# Substitutions at a nanobody interface with a DUF7079 protein

The binding site on this DUF7079 domain-containing protein from Pseudomonadota mixes two kinds of chemistry. Its helices and loops carry aromatic and aliphatic side chains, which favor burial, beside carboxylates, which are costly to remove from water. A binder, here a nanobody, has to accommodate both on one surface.

Target sequence: MGGQLDQRELWLALSYLFVDNEVDYVQIAAVAKSYSMVDVEDALFKMVAPVCIFNFFVSVPPIWFCFDREQLFSDIDSLIEKRAKQGPLGKCFTAVGERVLRFLGSDDWAELKAEIERANQKWG

Starting nanobody sequence: QLQLVESGGGLVQAGGSMRLSCAASRNIENFIVGWHRQAPGKQRELVAKILPFSTEYADSVKGRFTISRDNTKNTVYLQMNSLKVEDTAVYYCAASGFFSQKLYWGQGTQVTVSS

Backbone model:
């Protein structure tokens, strides 16, 4: 059922965008194609990018490390919990931050979106 | 999918100035774009980079070099002033997206500073 798709597997797949080497868009799209494009976009810019950008610039290990899946999920859970307690000013800053991330990540998103569309094409 | 073409290199006397250009095949406003250089027998080193909201410089060029961009021309510039013989190198333009930081490289342009 659509509502039973594992959101955490989508988050993990999207986290593979945040590397300093070759991104495997095909691998990410293979997971993301099972979700609506809106859900993928929202998961990327509202959940994954906010936690991955912070970790990447502040405390990221050597380039051969992938994100620890348990740390990723914990960080996103903490983000969701923090947002549930925000007042109007905090919500405004969150919205501004999302717009900045959409600008900064627009080319990465365009590449992934094209690959998701390619993965959804039928042959024959 | 991203092509970078450097230009503006050549021969210049010490103390002189030169401006390098890096023309991109598409809009790169949200990219990280940098100039690197490689002198003979040396490793390639970052000289300057420009991000959407900031610039950074190697200590050896601070105050002498300025990186800038013109998004209407999809071009990033390196203005090099007070050139020294040790600035002699092949200068490369490199760019990456902000989330994914795989580097796309140009072919390089030679800068030779004579004493």
């Amino acid at each position: 059922m659509g509502g039973q798709l594992d959101q955490r597997e989508l988050w993990l797949a999207l986290s593979y965008l945040f590397v300093d080497n070759e991104v495997d868009y095909v691998q990410i799209a293979a997971v993301a194609k099972s979700y609506s494009m809106v859900d993928v976009e929202d998961a990327l810019f509202k959940m994954v990018a906010p936690v991955c950008i912070f970790n990447f610039f502040v405390s990221v290990p050597p380039i051969w490390f992938c994100f620890d899946r348990e740390q990723l999920f914990s960080d996103i859970d903490s983000l969701i919990e923090k947002r549930a307690k925000q007042g109007p000013l905090g919500k405004c800053f969150t919205a501004v931050g999302e717009r900045v991330l959409r600008f900064l990540g627009s080319d990465d998103w365009a590449e992934l979106k094209a690959e998701i569309e390619r993965a959804n094409q039928k042959w024959g | 999918q991203l092509q970078l073409v450097e230009s503006g290199g050549g021969l210049v006397q010490a103390g002189g100035s030169m401006r390098l250009s890096c023309a991109a095949s598409r809009n790169i406003e949200n990219f990280i774009v940098g100039w690197h250089r490689q002198a003979p027998g040396k490793q390639r080193e970052l000289v300057a980079k420009i991000l959407p909201f900031s610039t950074e410089y190697a200590d050896s060029v601070k105050g002498r070099f300025t990186i800038s961009r013109d998004n209407t021309k999809n071009t990033v510039y390196l203005q090099m002033n007070s050139l020294k013989v040790e600035d002699t190198a092949v200068y490369y333009c490199a760019a990456s997206g902000f989330f994914s930081q795989k580097l796309y490289w140009g072919q390089g342009t030679q800068v030779t500073v004579s004493s």

All structures and outcomes here come from a predictive model, and none is an experimental measurement. Residues are numbered sequentially along each chain, without an antibody numbering scheme. Each variant is compared with its parent, the best design up to that point.

## 1. Ser100Thr

Ser100Thr, in CDR3, is predicted to destabilize the complex. In the parent, the backbone of Ser100 hydrogen-bonds to target Asp108; with threonine, the model finds no reliable placement for the nanobody. Threonine keeps the hydroxyl but adds a methyl group close to the backbone, which may crowd this part of the loop. Serine stays.

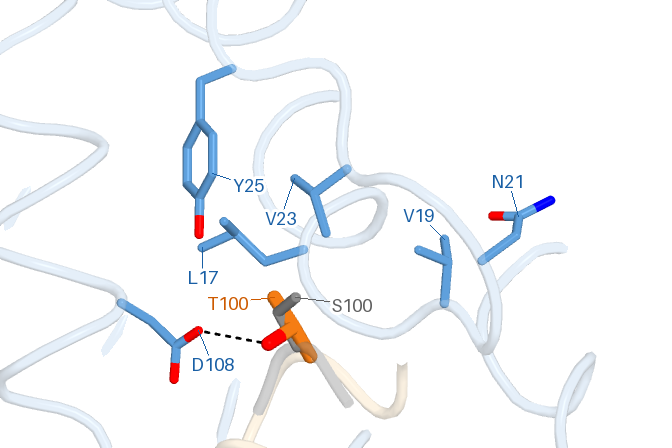
Ser100Thr, with the old side chain in gray, the new one in orange and target residues, including Leu17, Tyr25 and Asp108, in blue. Each close-up shows one of several predicted models, with close polar atoms joined by dashes; the text follows the consensus of the predictions, so the two can differ.

## 2. Gln101Lys

Gln101Lys, also in CDR3, is expected to enhance affinity. Like glutamine, lysine makes a backbone-to-backbone hydrogen bond with target Val19 and rests against target Asp20. Elsewhere, binder Pro52 loses contact with target Leu104. Since the local contacts are unchanged, the gain plausibly comes from placing a positive charge near the aspartate while keeping a long side chain. This variant becomes the parent.

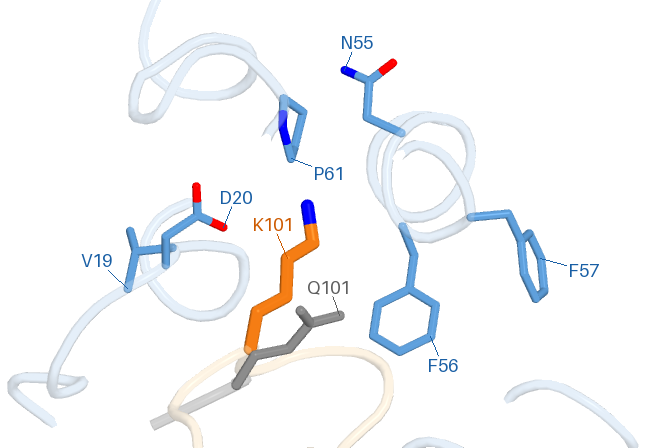
Gln101Lys beside target Val19, Asp20 and Phe56.

## 3. Lys101Asn

With Lys101Asn, the nanobody is much less likely to bind, by the model. Lysine's contacts with target Val19 and Asp20 give way to an uncertain binding arrangement. Lost charge is probably only part of the cause, because neutral glutamine supports those same contacts. Asparagine may also be too short, or may favor a different loop shape. Lysine is kept.

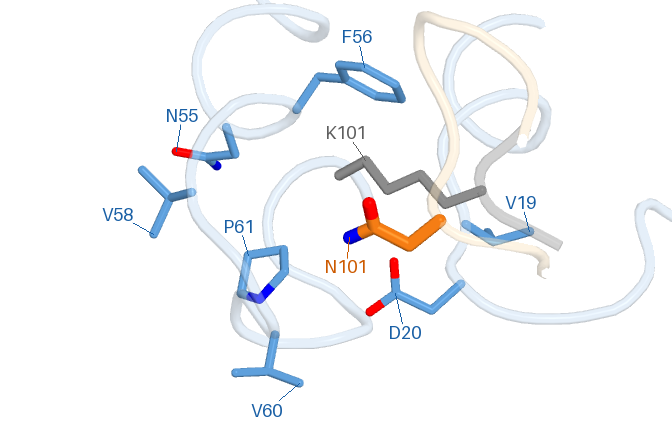
Lys101Asn, overlaid on the parent's pose, near target Val19, Asp20 and Phe56.

## 4. Glu29Ser

Glu29Ser, in CDR1, leaves predicted affinity essentially unchanged. Glutamate lies against target Phe103, whereas the shorter serine only grazes it, and binder Pro52 regains its contact with target Leu104. Either these changes offset each other or the glutamate contact is worth little. The parent keeps Glu29.

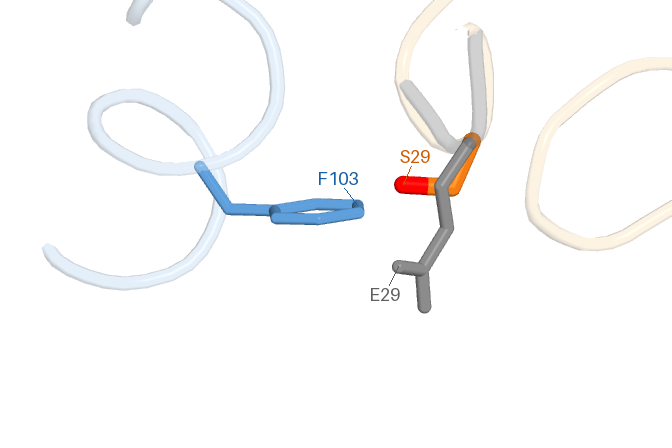
Glu29Ser next to target Phe103.

## 5. Phe99Met

The predicted effect of Phe99Met, in CDR3, is strongly negative. The parent's ring sits in a largely hydrophobic pocket formed by target Phe18, Leu44, Phe45, Ala49, Ile53, Leu101, Gly105 and Asp108. Methionine yields no dependable complex. Although nonpolar, it is slim and flexible, and probably cannot fill the space as a rigid ring does.

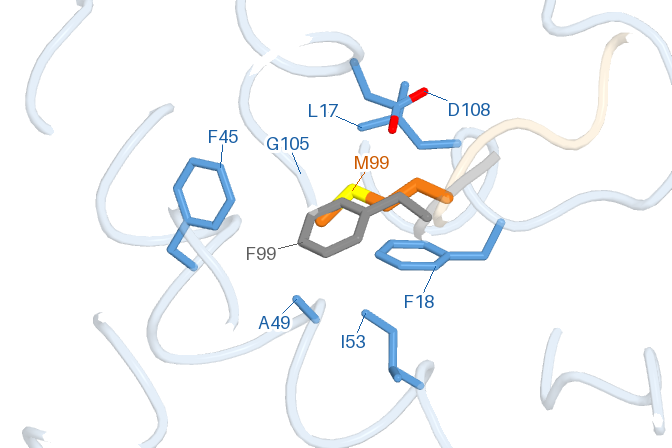
Phe99Met among target Phe18, Phe45, Ala49 and Ile53.

## 6. Ile32Tyr

Ile32Tyr is far inferior by the score. Ile32, in CDR1, has no persistent contact with the target, yet the tyrosine variant cannot be docked with confidence. Direct contacts do not explain this. One possibility is that the larger side chain disturbs the neighboring binding loops.

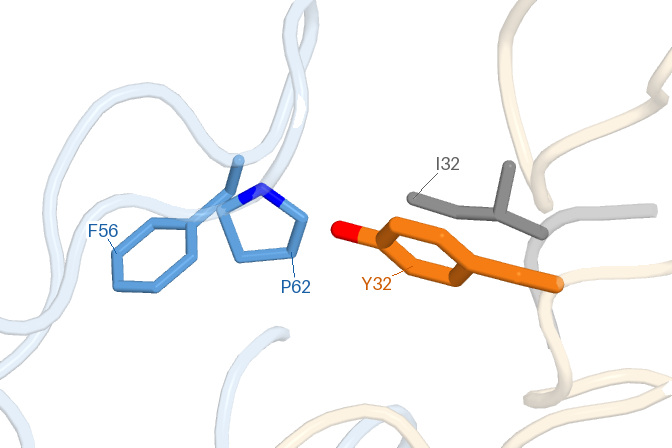
Ile32Tyr with target Phe56 and Pro62.

## 7. Leu103Asp

Leu103Asp, in the binder's CDR3, is expected to reduce affinity sharply. The leucine makes no lasting contact with the target, but with aspartate the binding mode becomes uncertain. The cause may be indirect: leucine could support the loop's shape, and an added negative charge could be unwelcome near an acidic site.

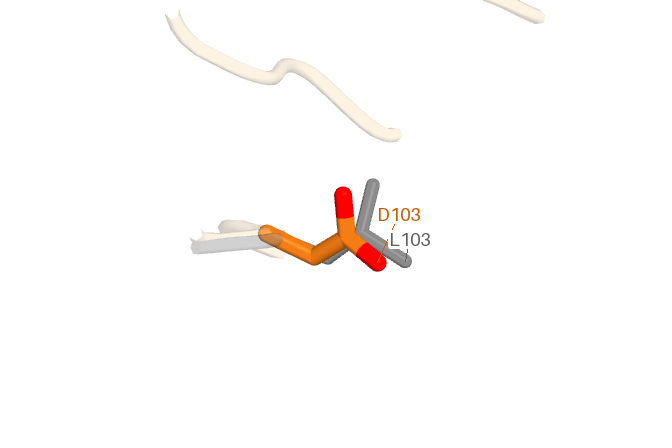
Leu103Asp, overlaid on the parent's pose, with no target residue close enough to draw.

## 8. Phe99Leu

Phe99Leu is predicted to destabilize the complex severely. Phenylalanine reaches target Phe18, Phe45, Ile53 and their neighbors, while leucine leaves the model without a trustworthy pose. Together with the methionine result, this suggests that hydrophobicity alone is insufficient and that the pocket needs the ring's volume or flat shape.

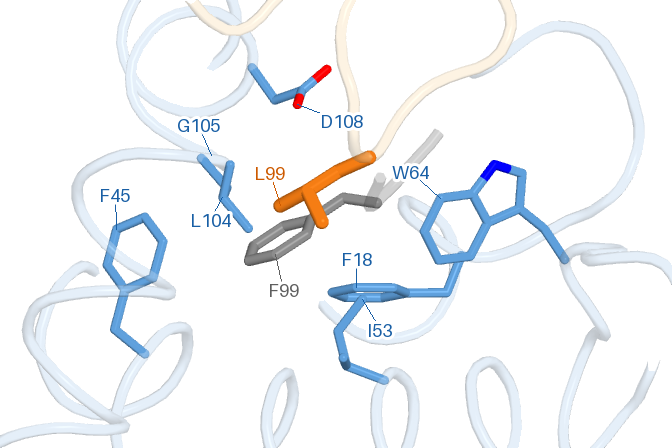
Phe99Leu among target Phe18, Phe45, Ile53 and Trp64.

## 9. Phe99Asn

By the model, Phe99Asn makes binding far less likely. The ring's packing in the target pocket is again replaced by an unresolved interface. Asparagine is smaller, and its amide would be costly to bury among nonpolar side chains, so it probably suits the pocket in neither size nor polarity. Phe99 remains.

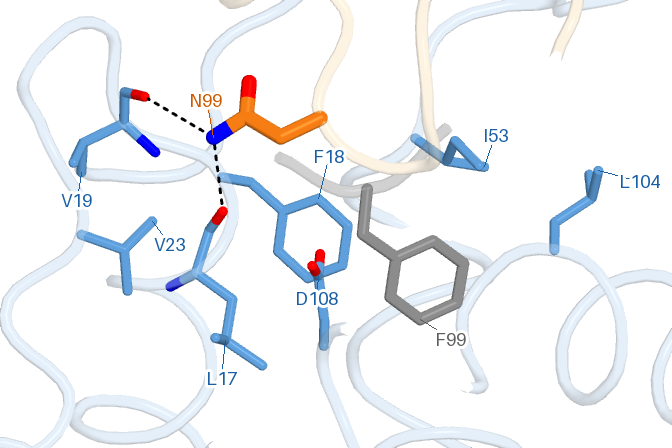
Phe99Asn with target Leu17, Phe18, Ile53 and Asp108.

## 10. Ser100Phe

Ser100Phe has a large negative predicted effect. In the current parent, Ser100 forms a backbone-to-backbone hydrogen bond with target Leu17; the variant has no convincing bound arrangement. Both threonine and phenylalanine do worse than serine, suggesting that only a small side chain lets this stretch of backbone approach the target.

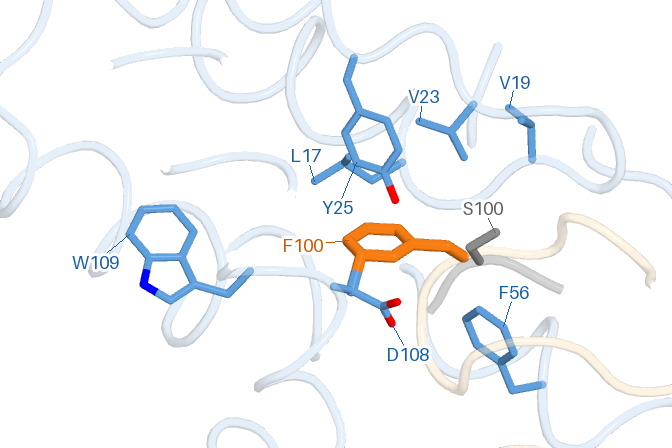
Ser100Phe with target Leu17, Val23, Tyr25 and Asp108.

## 11. Glu29Phe

Glu29Phe is inferior to the parent by the score. The new ring contacts target Phe103, as glutamate does, so its bulk brings no new partner. Meanwhile, binder Lys102 loses both its packing and its salt bridge with target Glu22. That loss in another loop may account for the result, though how it arises is unclear.

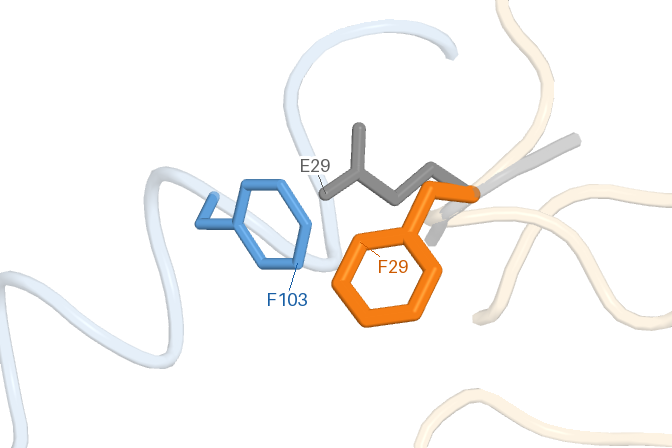
Glu29Phe next to target Phe103.

## 12. Ile32Phe

Ile32Phe is expected to reduce affinity greatly. As with tyrosine, replacing an isoleucine that lacks stable target contacts leaves the complex poorly defined. The tyrosine hydroxyl is therefore unlikely to be the problem. Aromatic bulk, or the loss of isoleucine's branched shape, fits both results.

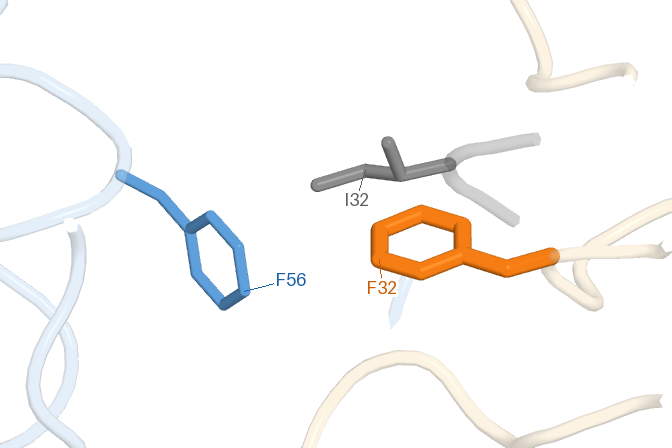
Ile32Phe with target Phe56.

## 13. Lys102His

Lys102His, in CDR3, is predicted to destabilize the complex. Lysine lies against target Glu22 and forms a salt bridge with it, whereas histidine only brushes target Val19, Asp20, Asn21 and Glu22. Being shorter and mostly uncharged at neutral pH, histidine is probably a poorer partner for this acidic stretch. Lys102 stays.

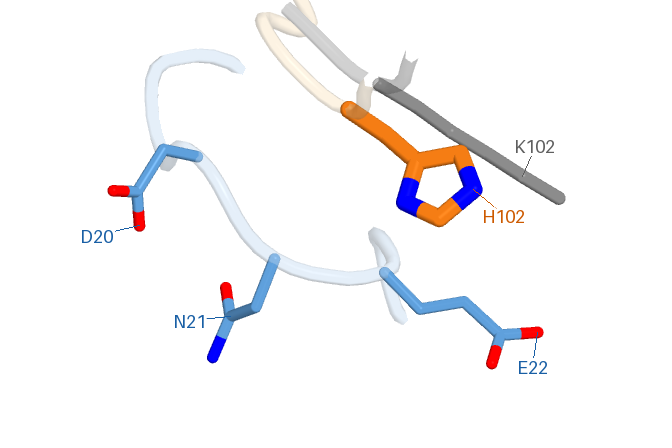
Lys102His beside target Asp20, Asn21 and Glu22.

## 14. Gly97Leu

Gly97Leu, in CDR3, is predicted to stabilize the complex. Glycine has no consistent target contact, while leucine packs against target Asp107 and Asp108. Binder Phe98 gains a backbone hydrogen bond to target Asp108, and binder Phe99 and Pro52 now touch target Leu17 and Leu104, respectively.

In exchange, binder Pro52 leaves target Phe103, and binder Asn30 and Ser100 lose their hydrogen bonds to the backbones of target Phe103 and Leu17. Leucine cannot pair with a charge, so it likely helps by filling space along the helix or by restricting a flexible loop. The substitution is carried forward alongside Gln101Lys.

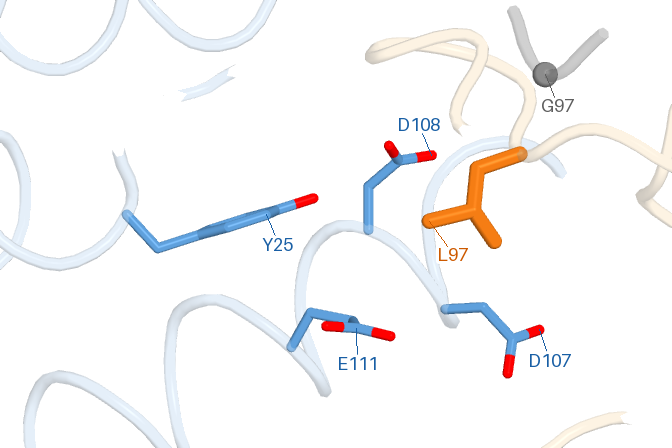
Gly97Leu with target Tyr25, Asp107, Asp108 and Glu111.

## 15. Arg26Tyr

Arg26Tyr, in CDR1, is markedly inferior by the score. Arginine forms a salt bridge with target Asp107, and tyrosine finds no steady partner. Binder Lys102 also loses the salt bridge it makes with target Glu111 in this parent. Binder Asn30 gains hydrogen bonds to the backbones of target Phe103 and Leu104, but these apparently cannot replace the charge pairs.

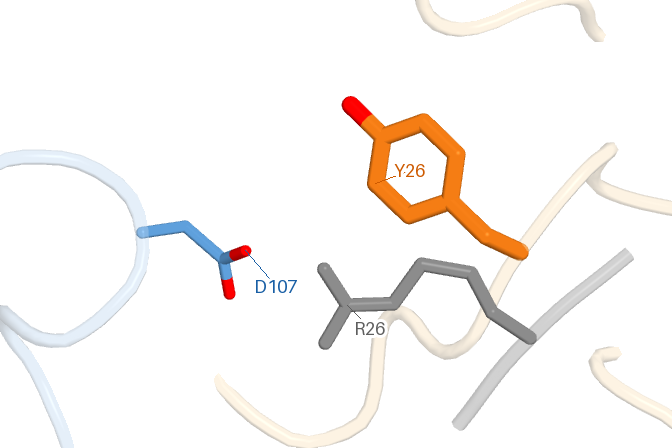
Arg26Tyr beside target Asp107.

## 16. Glu29Ser

On the parent that carries Leu97, Glu29Ser is expected to enhance affinity. Serine again gives up most of glutamate's contact with target Phe103, but this time binder Phe99 gains a contact with target Leu44. The smaller residue may let the altered interface settle into the pocket, although the contacts do not show how. A substitution that is neutral on one parent can thus help on another. This variant becomes the parent.

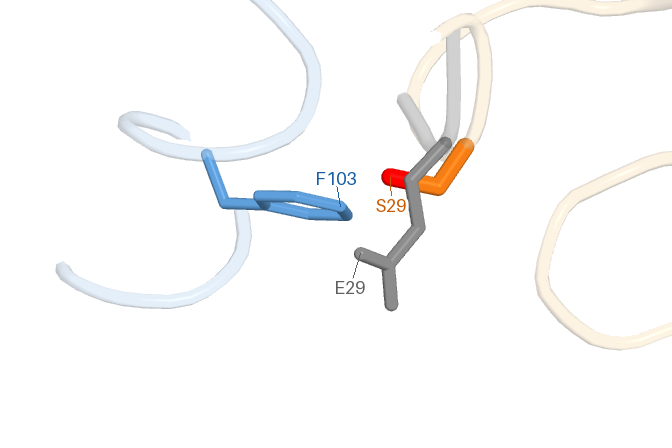
Glu29Ser shown with target Phe103.

## 17. Ser54Pro

Ser54Pro, in CDR2, is about level with the parent by the score. Neither residue keeps contact with the target. The adjacent binder Phe53 loses its packing against target Val100 and Leu104 at no evident cost, which suggests that this packing contributes little or is compensated. Serine is retained.

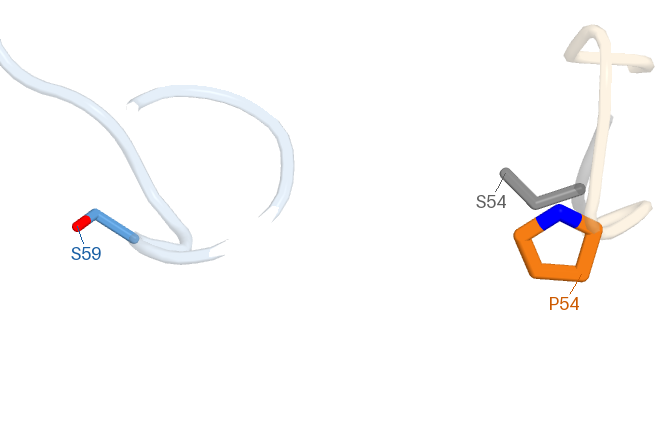
Ser54Pro with target Ser59.

## 18. Arg26Thr

The Arg26Thr variant is much less likely to bind, by the model. Short, neutral threonine cannot reproduce the salt bridge to target Asp107, and no credible pose emerges. Since a large and a small neutral replacement both fare badly, arginine's charge and reach appear to be what matters. Arg26 is kept.

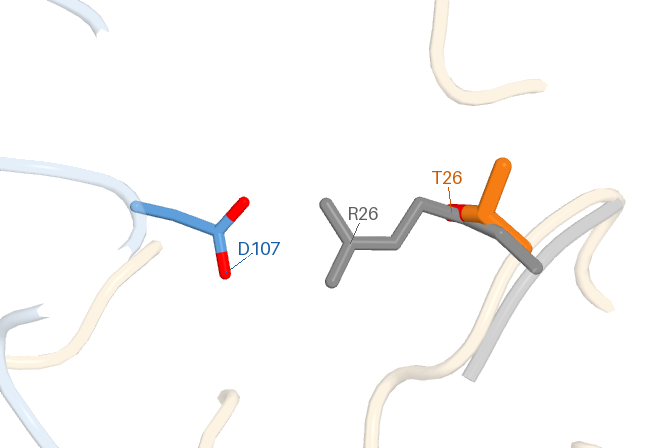
Arg26Thr, overlaid on the parent's pose, beside target Asp107.

## 19. Phe98Tyr

For Phe98Tyr, in CDR3, the predicted effect is negative. Both rings touch target Leu104, and the backbone hydrogen bond to target Asp108 persists. Tyrosine, however, trades contacts with target Ile53 and Phe56 for contact with target Pro62. Its hydroxyl may be hard to bury in this nonpolar patch, pushing the ring aside. Phenylalanine stays.

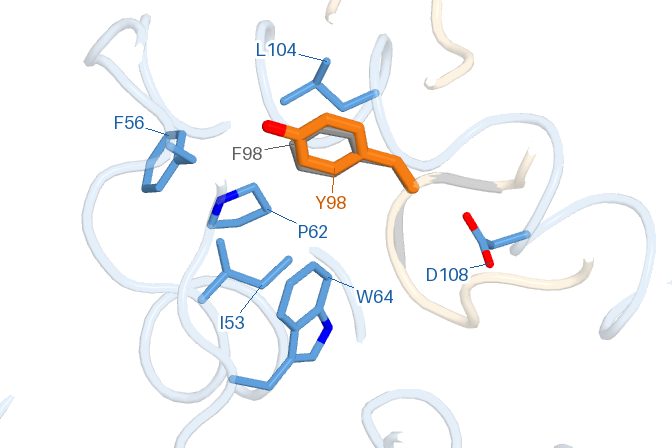
Phe98Tyr among target Ile53, Phe56, Pro62 and Leu104.

## The resulting design

The best design overall is Glu29Ser + Gly97Leu + Gln101Lys. It is far superior to the start by the score, though the model has only moderate confidence in its interface.

Final sequence: QLQLVESGGGLVQAGGSMRLSCAASRNISNFIVGWHRQAPGKQRELVAKILPFSTEYADSVKGRFTISRDNTKNTVYLQMNSLKVEDTAVYYCAASLFFSKKLYWGQGTQVTVSS

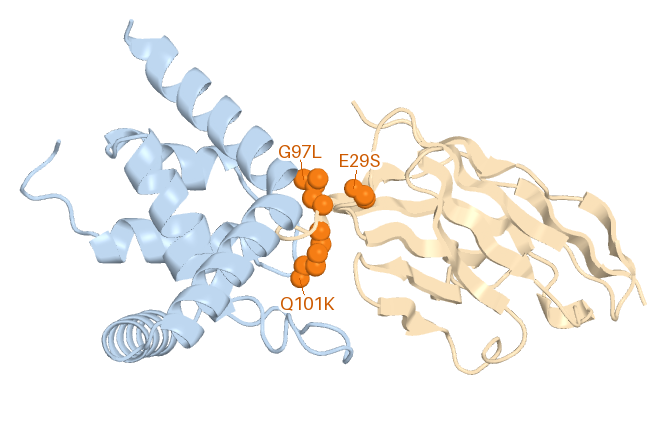
The whole final complex, with the target in pale blue, the binder in pale orange and the side chains that differ from the start as orange spheres.

## What this target wants from a binder

The predictions favor an aromatic core in CDR3. Binder Phe99 fills the pocket around target Phe18, Phe45 and Ile53, and binder Phe98 covers target Ile53, Phe56 and Leu104. Beside them, leucine is preferred to glycine at position 97. Position 100 suits a small serine, which in the final model hydrogen-bonds to target Tyr25 and Asp108.

Around that core, the predictions favor long, positively charged side chains. In the final model, binder Arg26, Lys101 and Lys102 form salt bridges with target Asp107, Asp20 and Glu111, respectively. Serine is favored at binder position 29 once Leu97 is present, and position 54 accepts either serine or proline.

The predictions argue against smaller, nonaromatic residues at binder position 99, a ring hydroxyl at 98, extra bulk at 100, phenylalanine at 29 and neutral replacements for the basic residues. They also disfavor aromatic rings in place of binder Ile32 and aspartate in place of binder Leu103, positions that appear to matter even without steady contact with the target.